# Designing a helical minibinder for a DUF6538 protein

How does a binder grip a helical surface that mixes small nonpolar side chains with exposed charges? Nonpolar patches offer shelter from water, while charged groups give up water reluctantly unless they find a partner. This site poses both problems, with valine, alanine and proline lying between lysines and a run of glutamates.

The target is a DUF6538 domain-containing protein from Paracoccaceae: MKPILRGTTYHLRKRVPQRYRPVEPRDTVWISLHTDSEKVAKAKAPAAWSELVEAWEAKLFGKEADAEQFFEAAK

The starting binder has 92 residues: LKEAKKILKRNKKIAKKLEKRVKKLSKKSRRRIKYLRNNLKNHLESLEEAIKLAEEGDKSIIDFVKKQAKKSTKKVKKEERLLEKLEKEDNQ

Here is the predicted structure of the unmutated complex.
Amino acid sequence: MKPILRGTTYHLRKRVPQRYRPVEPRDTVWISLHTDSEKVAKAKAPAAWSELVEAWEAKLFGKEADAEQFFEAAK
Amino acid sequence: LKEAKKILKRNKKIAKKLEKRVKKLSKKSRRRIKYLRNNLKNHLESLEEAIKLAEEGDKSIIDFVKKQAKKSTKKVKKEERLLEKLEKEDNQ
């Protein structure tokens, strides 16, 4: 995962996997890693991606709490 | 920091044991738990890298290390619970 500097903060840019397109209207997502350090961003990226995937899986199973959890974590 | 390293080592060991059990599952059951396995691996990867940065003196990541150590333990328990359910279903 390669973080991208967007303004002063690194982000993870990922194309939405086909599995999650029924619950994710965007084609590509941007996840803020909340840091101006590339090394810190690289460390955070795998966990940030997994939090989003978990939220999508919960939507596929009809659970709503994980979507709000991801939304709060992304701030 | 020493506590987070202990948690990482313990959860990596548990993850290896769970991986062996997952390999014994049916193809259908392996698909059902795949996202949890990937989730745990990613959380452990992030935790390990964050600990390395904290050891190098990066104090800004210490809170992340503490949070990820707790999250990794929760993810291990979640995966173990689903694995137990799938093992019962496969053995019926």

Every structure and binding outcome here is a computational estimate, with nothing measured. Edits are always to the binder, and each mutant is compared with the working design, the best so far.

## Phenylalanine in place of His43, valine in place of Glu49

What happens when two polar residues on helix 2 turn nonpolar?

Result: The modelled interface deteriorates. His43 hydrogen-bonds to target Glu51; phenylalanine cannot, and rests on target Ala47 and Ser50 instead. Val49 still meets target Ala43, but binder Asn42 and Glu45 lose their contacts. The missing hydrogen bonds may explain the decline.

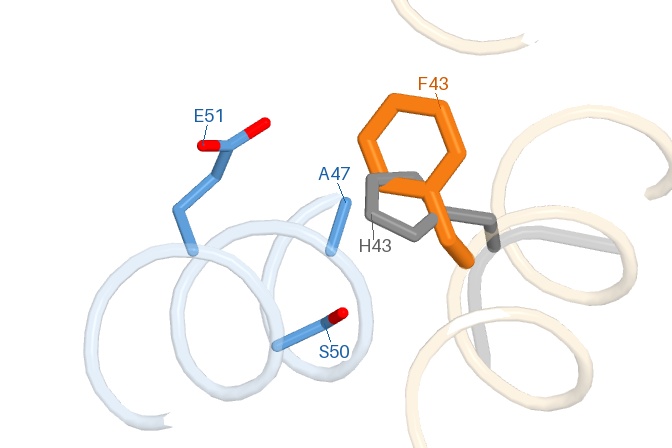
Phenylalanine replaces His43 near target Ala47, Ser50 and Glu51, with the old side chain gray, the new orange and target residues blue. Here and below, any dashes link polar atoms that lie close in one sampled model; the text goes by what most predictions agree on, which may be fewer bonds.

## Aspartate in place of Leu53, methionine in place of Gln68

Can helix 2 take a charge while helix 3 loses an amide?

Result: The pair is predicted to be very harmful, leaving no reliable binding pose. Leu53 lies against target Lys39 and Val40, whereas Gln68 only grazes target Ala47. Burying a carboxylate beside valine is a plausible cause.

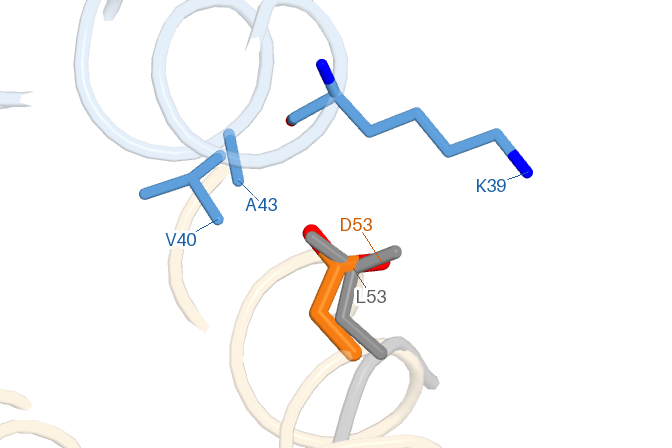
Aspartate replaces Leu53, overlaid on the earlier pose near target Lys39, Val40 and Ala43.

## Arginine in place of Tyr35, tyrosine in place of Asn39

How do these helix 2 edits fare?

Result: The modelled interface is about as good as before, so neither is kept. Arg35 adds a salt bridge to target Glu57 but approaches the like-charged target Arg19. Tyr39 trades a hydrogen bond to target Glu54 for packing on it and Val53. Binder His43 gains a bond to that glutamate while Lys78 loses one, so gains and losses may cancel.

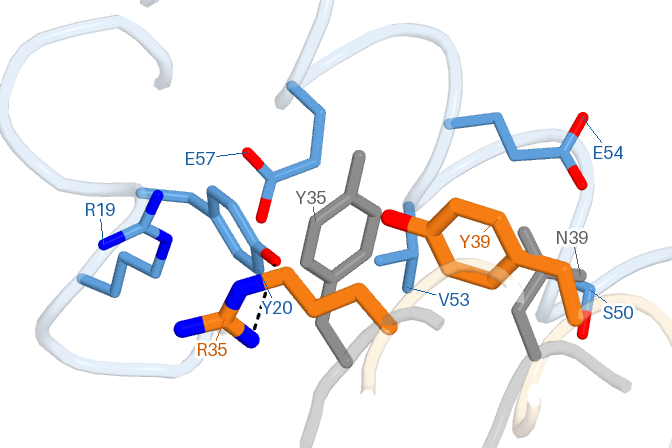
Arginine replaces Tyr35 and tyrosine replaces Asn39 near target Arg19, Val53, Glu54 and Glu57.

## Glycine in place of Glu49, methionine in place of Leu82

What follows from one edit each on helices 2 and 3?

Result: The modelled interface improves, and this becomes the working design. Glu49 presses on target Ala43, which glycine hardly reaches; neither residue at 82 makes steady contact. Removing a charge beside a nonpolar patch may help, but the contacts offer no clear explanation.

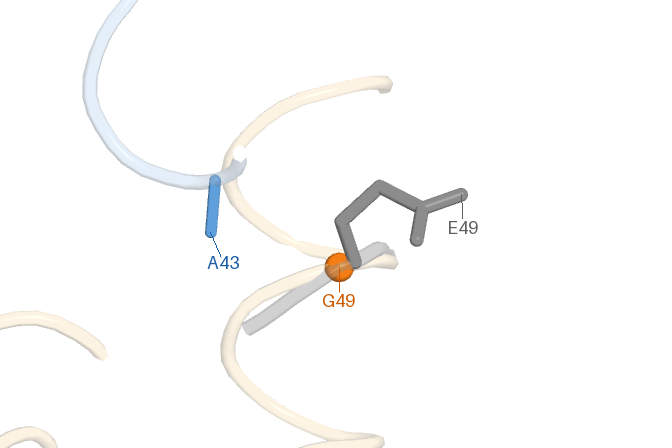
Glycine replaces Glu49 beside target Ala43.

## Arginine in place of Tyr35, tyrosine in place of Leu53

Does helix 2 accommodate this combination?

Result: The modelled interface deteriorates sharply, with no dependable pose. Arg35 was tolerated in an earlier pairing, so suspicion falls on Tyr53, whose broad ring may not fit where leucine meets target Lys39 and Val40.

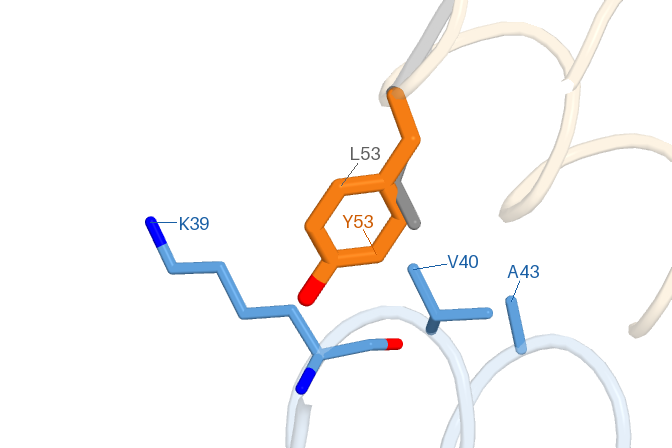
Tyrosine replaces Leu53, superimposed on the earlier pose near target Lys39, Val40 and Ala43.

## Alanine in place of Ser46, phenylalanine of Ala50, methionine of Leu53, serine of Lys78

What do three edits on helix 2 and one on helix 3 do?

Result: Together they are predicted to be severely harmful, and no trustworthy pose emerges. Ser46 loses the hydroxyl that bonds to the backbone of target Ala43 and Ala47, and Ser78 cannot replace lysine's salt bridge to target Glu54. Phe50 adds bulk near target Ala43, and the Leu53 contact is altered too. Any could contribute.

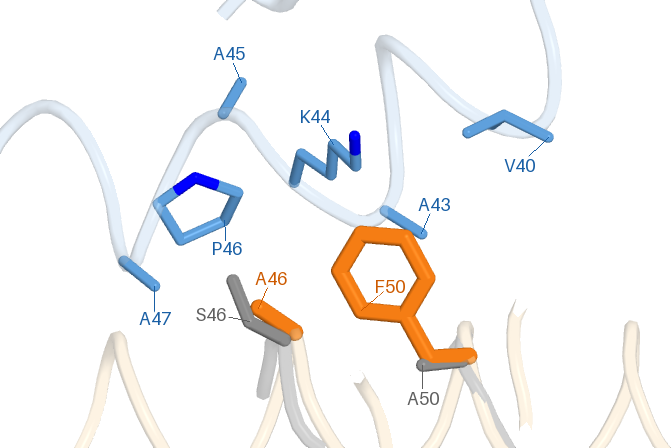
Alanine replaces Ser46 and phenylalanine replaces Ala50, overlaid on the earlier pose near target Ala43, Pro46 and Ala47.

## Arginine in place of Lys78

Does the kind of positive charge matter here on helix 3?

Result: The edit is predicted to be harmless but brings no gain, so lysine stays. Both residues form a salt bridge with target Glu54, suggesting that either cation serves.

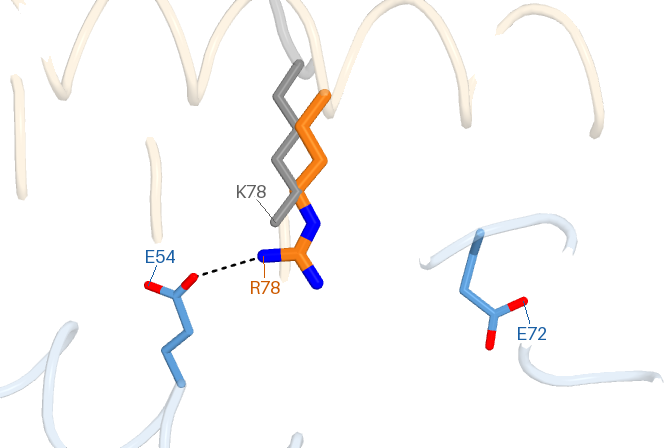
Arginine replaces Lys78 near target Glu54 and Glu72.

## Serine in place of Asn39

What does a shorter polar side chain do on helix 2?

Result: This edit is predicted to be helpful and joins the working design. By now Asn39 only brushes target Ser50 and Glu54. Serine hydrogen-bonds to that glutamate and packs against it, and binder Tyr35 and Lys75 also settle onto it. The compact hydroxyl probably allows a closer fit.

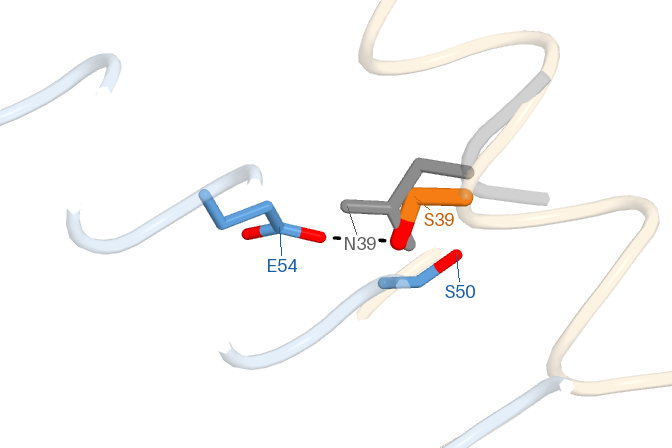
Serine replaces Asn39 near target Ser50 and Glu54.

## Alanine in place of Tyr35, phenylalanine in place of Lys85

What if helix 2 loses a ring and helix 3 gains one?

Result: The modelled interface deteriorates. Tyr35 covers target Glu54 and Glu57, but alanine reaches only Glu57. Binder Lys75 and Lys78 lose salt bridges to target Glu51 and Glu54, respectively. Position 85 makes no steady contact either way, making Ala35 the likelier cause.

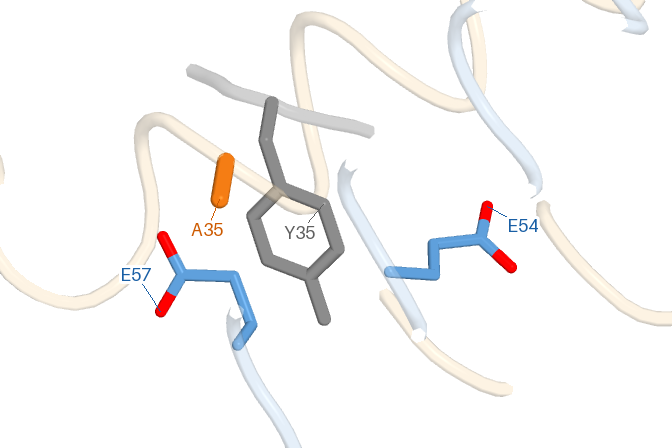
Alanine replaces Tyr35 near target Glu54 and Glu57.

## Aspartate in place of Asn38

How does an added negative charge on helix 2 fare?

Result: The predicted effect is neutral, and the edit is dropped. Both side chains merely skim target Ser50, probably too peripherally to matter, although binder His43 gains contact with that serine.

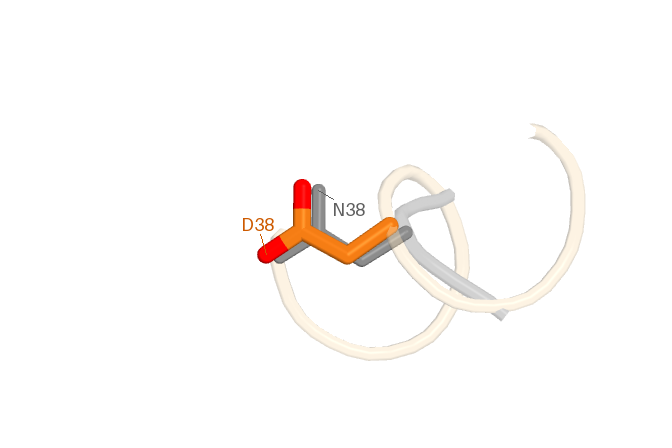
Aspartate replaces Asn38, with no target residue near enough to draw.

## Phenylalanine in place of Lys85

What does this helix 3 edit do alone?

Result: It is predicted to be harmless, and the working design stays unchanged. Unlike lysine, Phe85 touches target Phe70, as binder Met82 now does, without evident benefit. This further implicates Ala35 in the earlier decline.

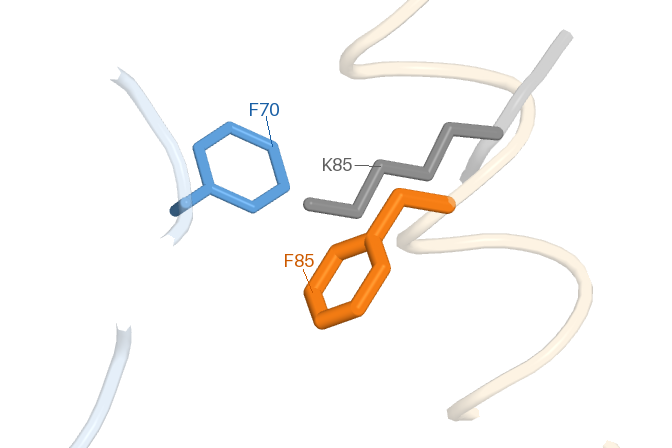
Phenylalanine replaces Lys85 beside target Phe70.

## Phenylalanine in place of His43, tyrosine of Gly49, tryptophan of Ala50, lysine of Phe64

How do three aromatics on helix 2 and a charge on helix 3 behave?

Result: The modelled interface deteriorates drastically, and placement becomes uncertain. Phe43 cannot hydrogen-bond to target Glu51, and large rings replace small residues near target Ala43. Lys64 puts a like charge where phenylalanine lay against target Lys44. These possible costs cannot be separated.

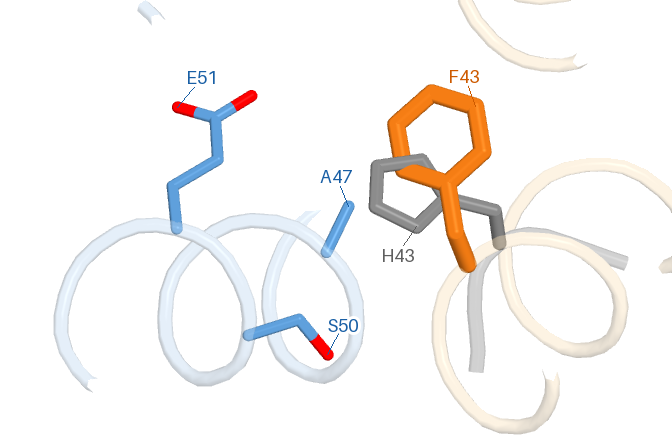
Phenylalanine replaces His43 near target Ala47, Ser50 and Glu51.

## Lysine in place of Ile14, tyrosine of Gln68, alanine of Val76, phenylalanine of Lys85

What comes of one edit on helix 1 and three on helix 3?

Result: The set is predicted to be helpful, and all four enter the working design. Tyr68 packs on target Ala47, which glutamine scarcely reached; the other three make no steady contact. A ring covering alanine's methyl group is a reasonable explanation, though this edit is not isolated.

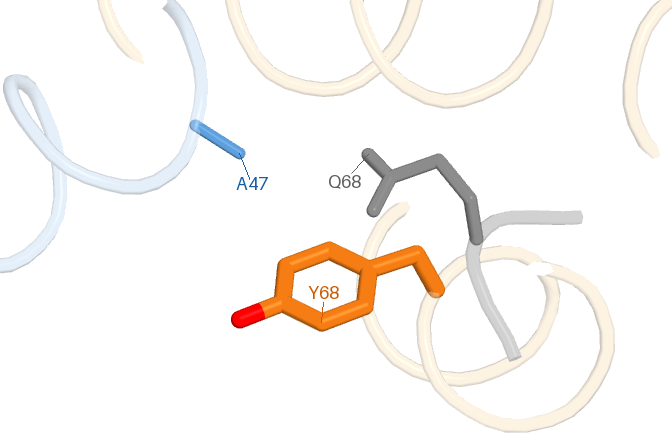
Tyrosine replaces Gln68 beside target Ala47.

## Lysine in place of Ser39, valine of Asn42, serine of Asp58, valine of Phe85

What about edits spanning helix 2, a loop and helix 3?

Result: The prediction is strongly harmful, with no credible pose. The edits remove Ser39's hydroxyl, bonded to target Glu54, and Asn42's amide, bonded to target Ser50. These seem likelier causes than Asp58, which just grazes target Val40, or Phe85, which lacks steady contact.

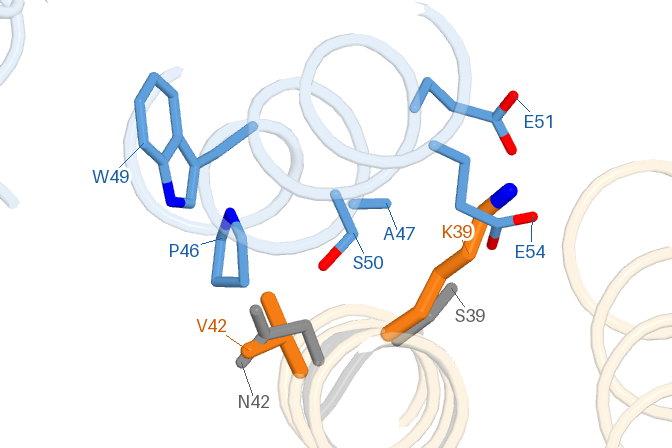
Lysine replaces Ser39 and valine replaces Asn42, overlaid on the earlier pose near target Pro46, Ser50 and Glu54.

## Alanine in place of Tyr35, threonine in place of Glu45

What happens when two helix 2 side chains shrink?

Result: These edits are predicted to be harmful. Thr45 preserves the contact with target Pro46, while Ala35 again keeps target Glu57 but loses Glu54. That repeated loss suggests tyrosine's reach matters.

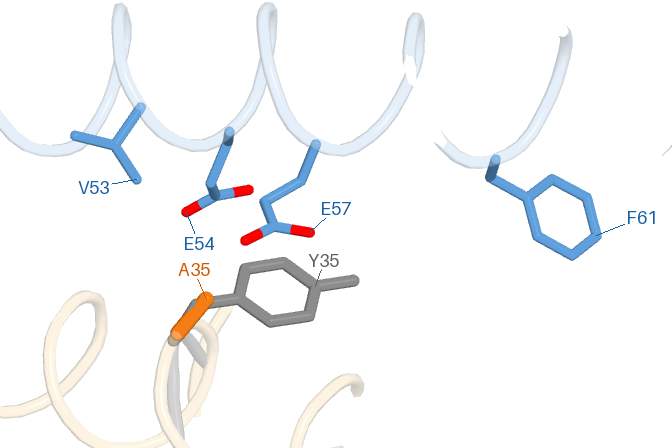
Alanine replaces Tyr35 near target Val53, Glu54, Glu57 and Phe61.

## Histidine in place of Tyr68, leucine in place of Phe85

How does helix 3 respond to these replacements?

Result: The modelled interface deteriorates. The smaller, more polar His68 barely reaches target Ala47, and position 85 still has no steady partner. This supports a role for tyrosine's packing.

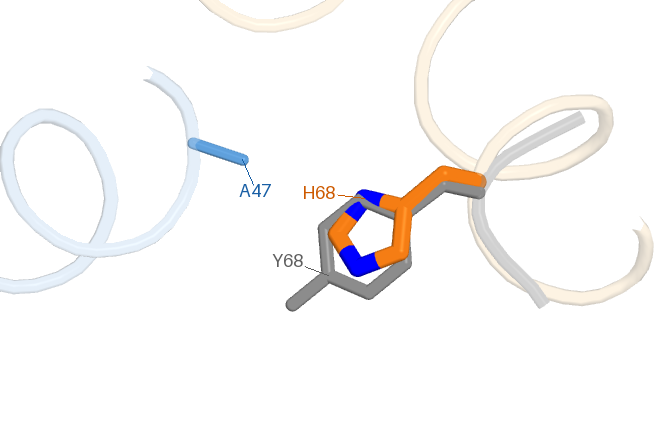
Histidine replaces Tyr68 beside target Ala47.

## Isoleucine in place of Asn42

What does a branched hydrocarbon do here on helix 2?

Result: This single edit is predicted to be very harmful. Isoleucine packs on target Pro46 and Ser50 but cannot make asparagine's hydrogen bond to the serine. Binder Ser39 picks up a bond to that serine, and Arg32 meets target Phe61. Yet binder His43, Glu45 and Leu53 lose packing on target Glu51, Pro46 and Val40, respectively, suggesting that Asn42 helps seat the whole helix.

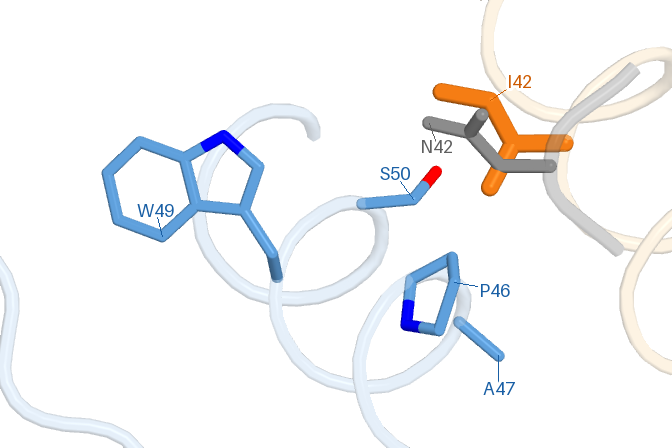
Isoleucine replaces Asn42 near target Pro46, Ala47, Trp49 and Ser50.

## What this target wants

The best design is the mutant that introduced Tyr68, and it carries Lys14, Ser39, Gly49, Tyr68, Ala76, Met82 and Phe85. Its interface is confidently modelled and predicted to be far better than the starting one.

Its sequence is: LKEAKKILKRNKKKAKKLEKRVKKLSKKSRRRIKYLRNSLKNHLESLEGAIKLAEEGDKSIIDFVKKYAKKSTKKAKKEERMLEFLEKEDNQ

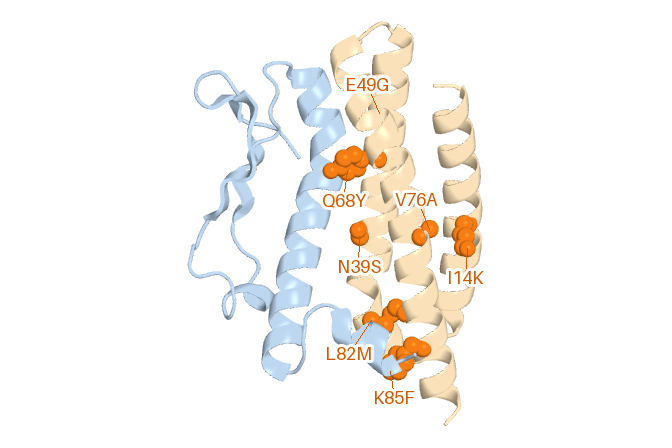
The final complex shows the target in pale blue and the binder in pale orange, with side chains changed from the start as orange spheres.

The predictions favor precise polar contacts along binder helix 2: Ser39 to target Glu54, Asn42 to target Ser50, His43 to target Glu51, and Ser46 to the target backbone at Ala43 and Ala47. Evidence is most direct for Ser39 and Asn42.

Around these, the favored design packs Leu53 and Ile61 on target Val40, Phe64 on target Lys44, Glu45 on target Pro46, Tyr68 on target Ala47, and Tyr35 on target Glu54 and Glu57. Binder Lys71, Lys75 and Lys78 pair with target Glu51 and Glu54, and arginine serves equally at 78.

The predictions argue against a hydrocarbon side chain at binder position 42. On evidence from combined edits, they also discourage phenylalanine at 43, replacing Leu53, shrinking Tyr35 or Tyr68, and large rings at 49 and 50.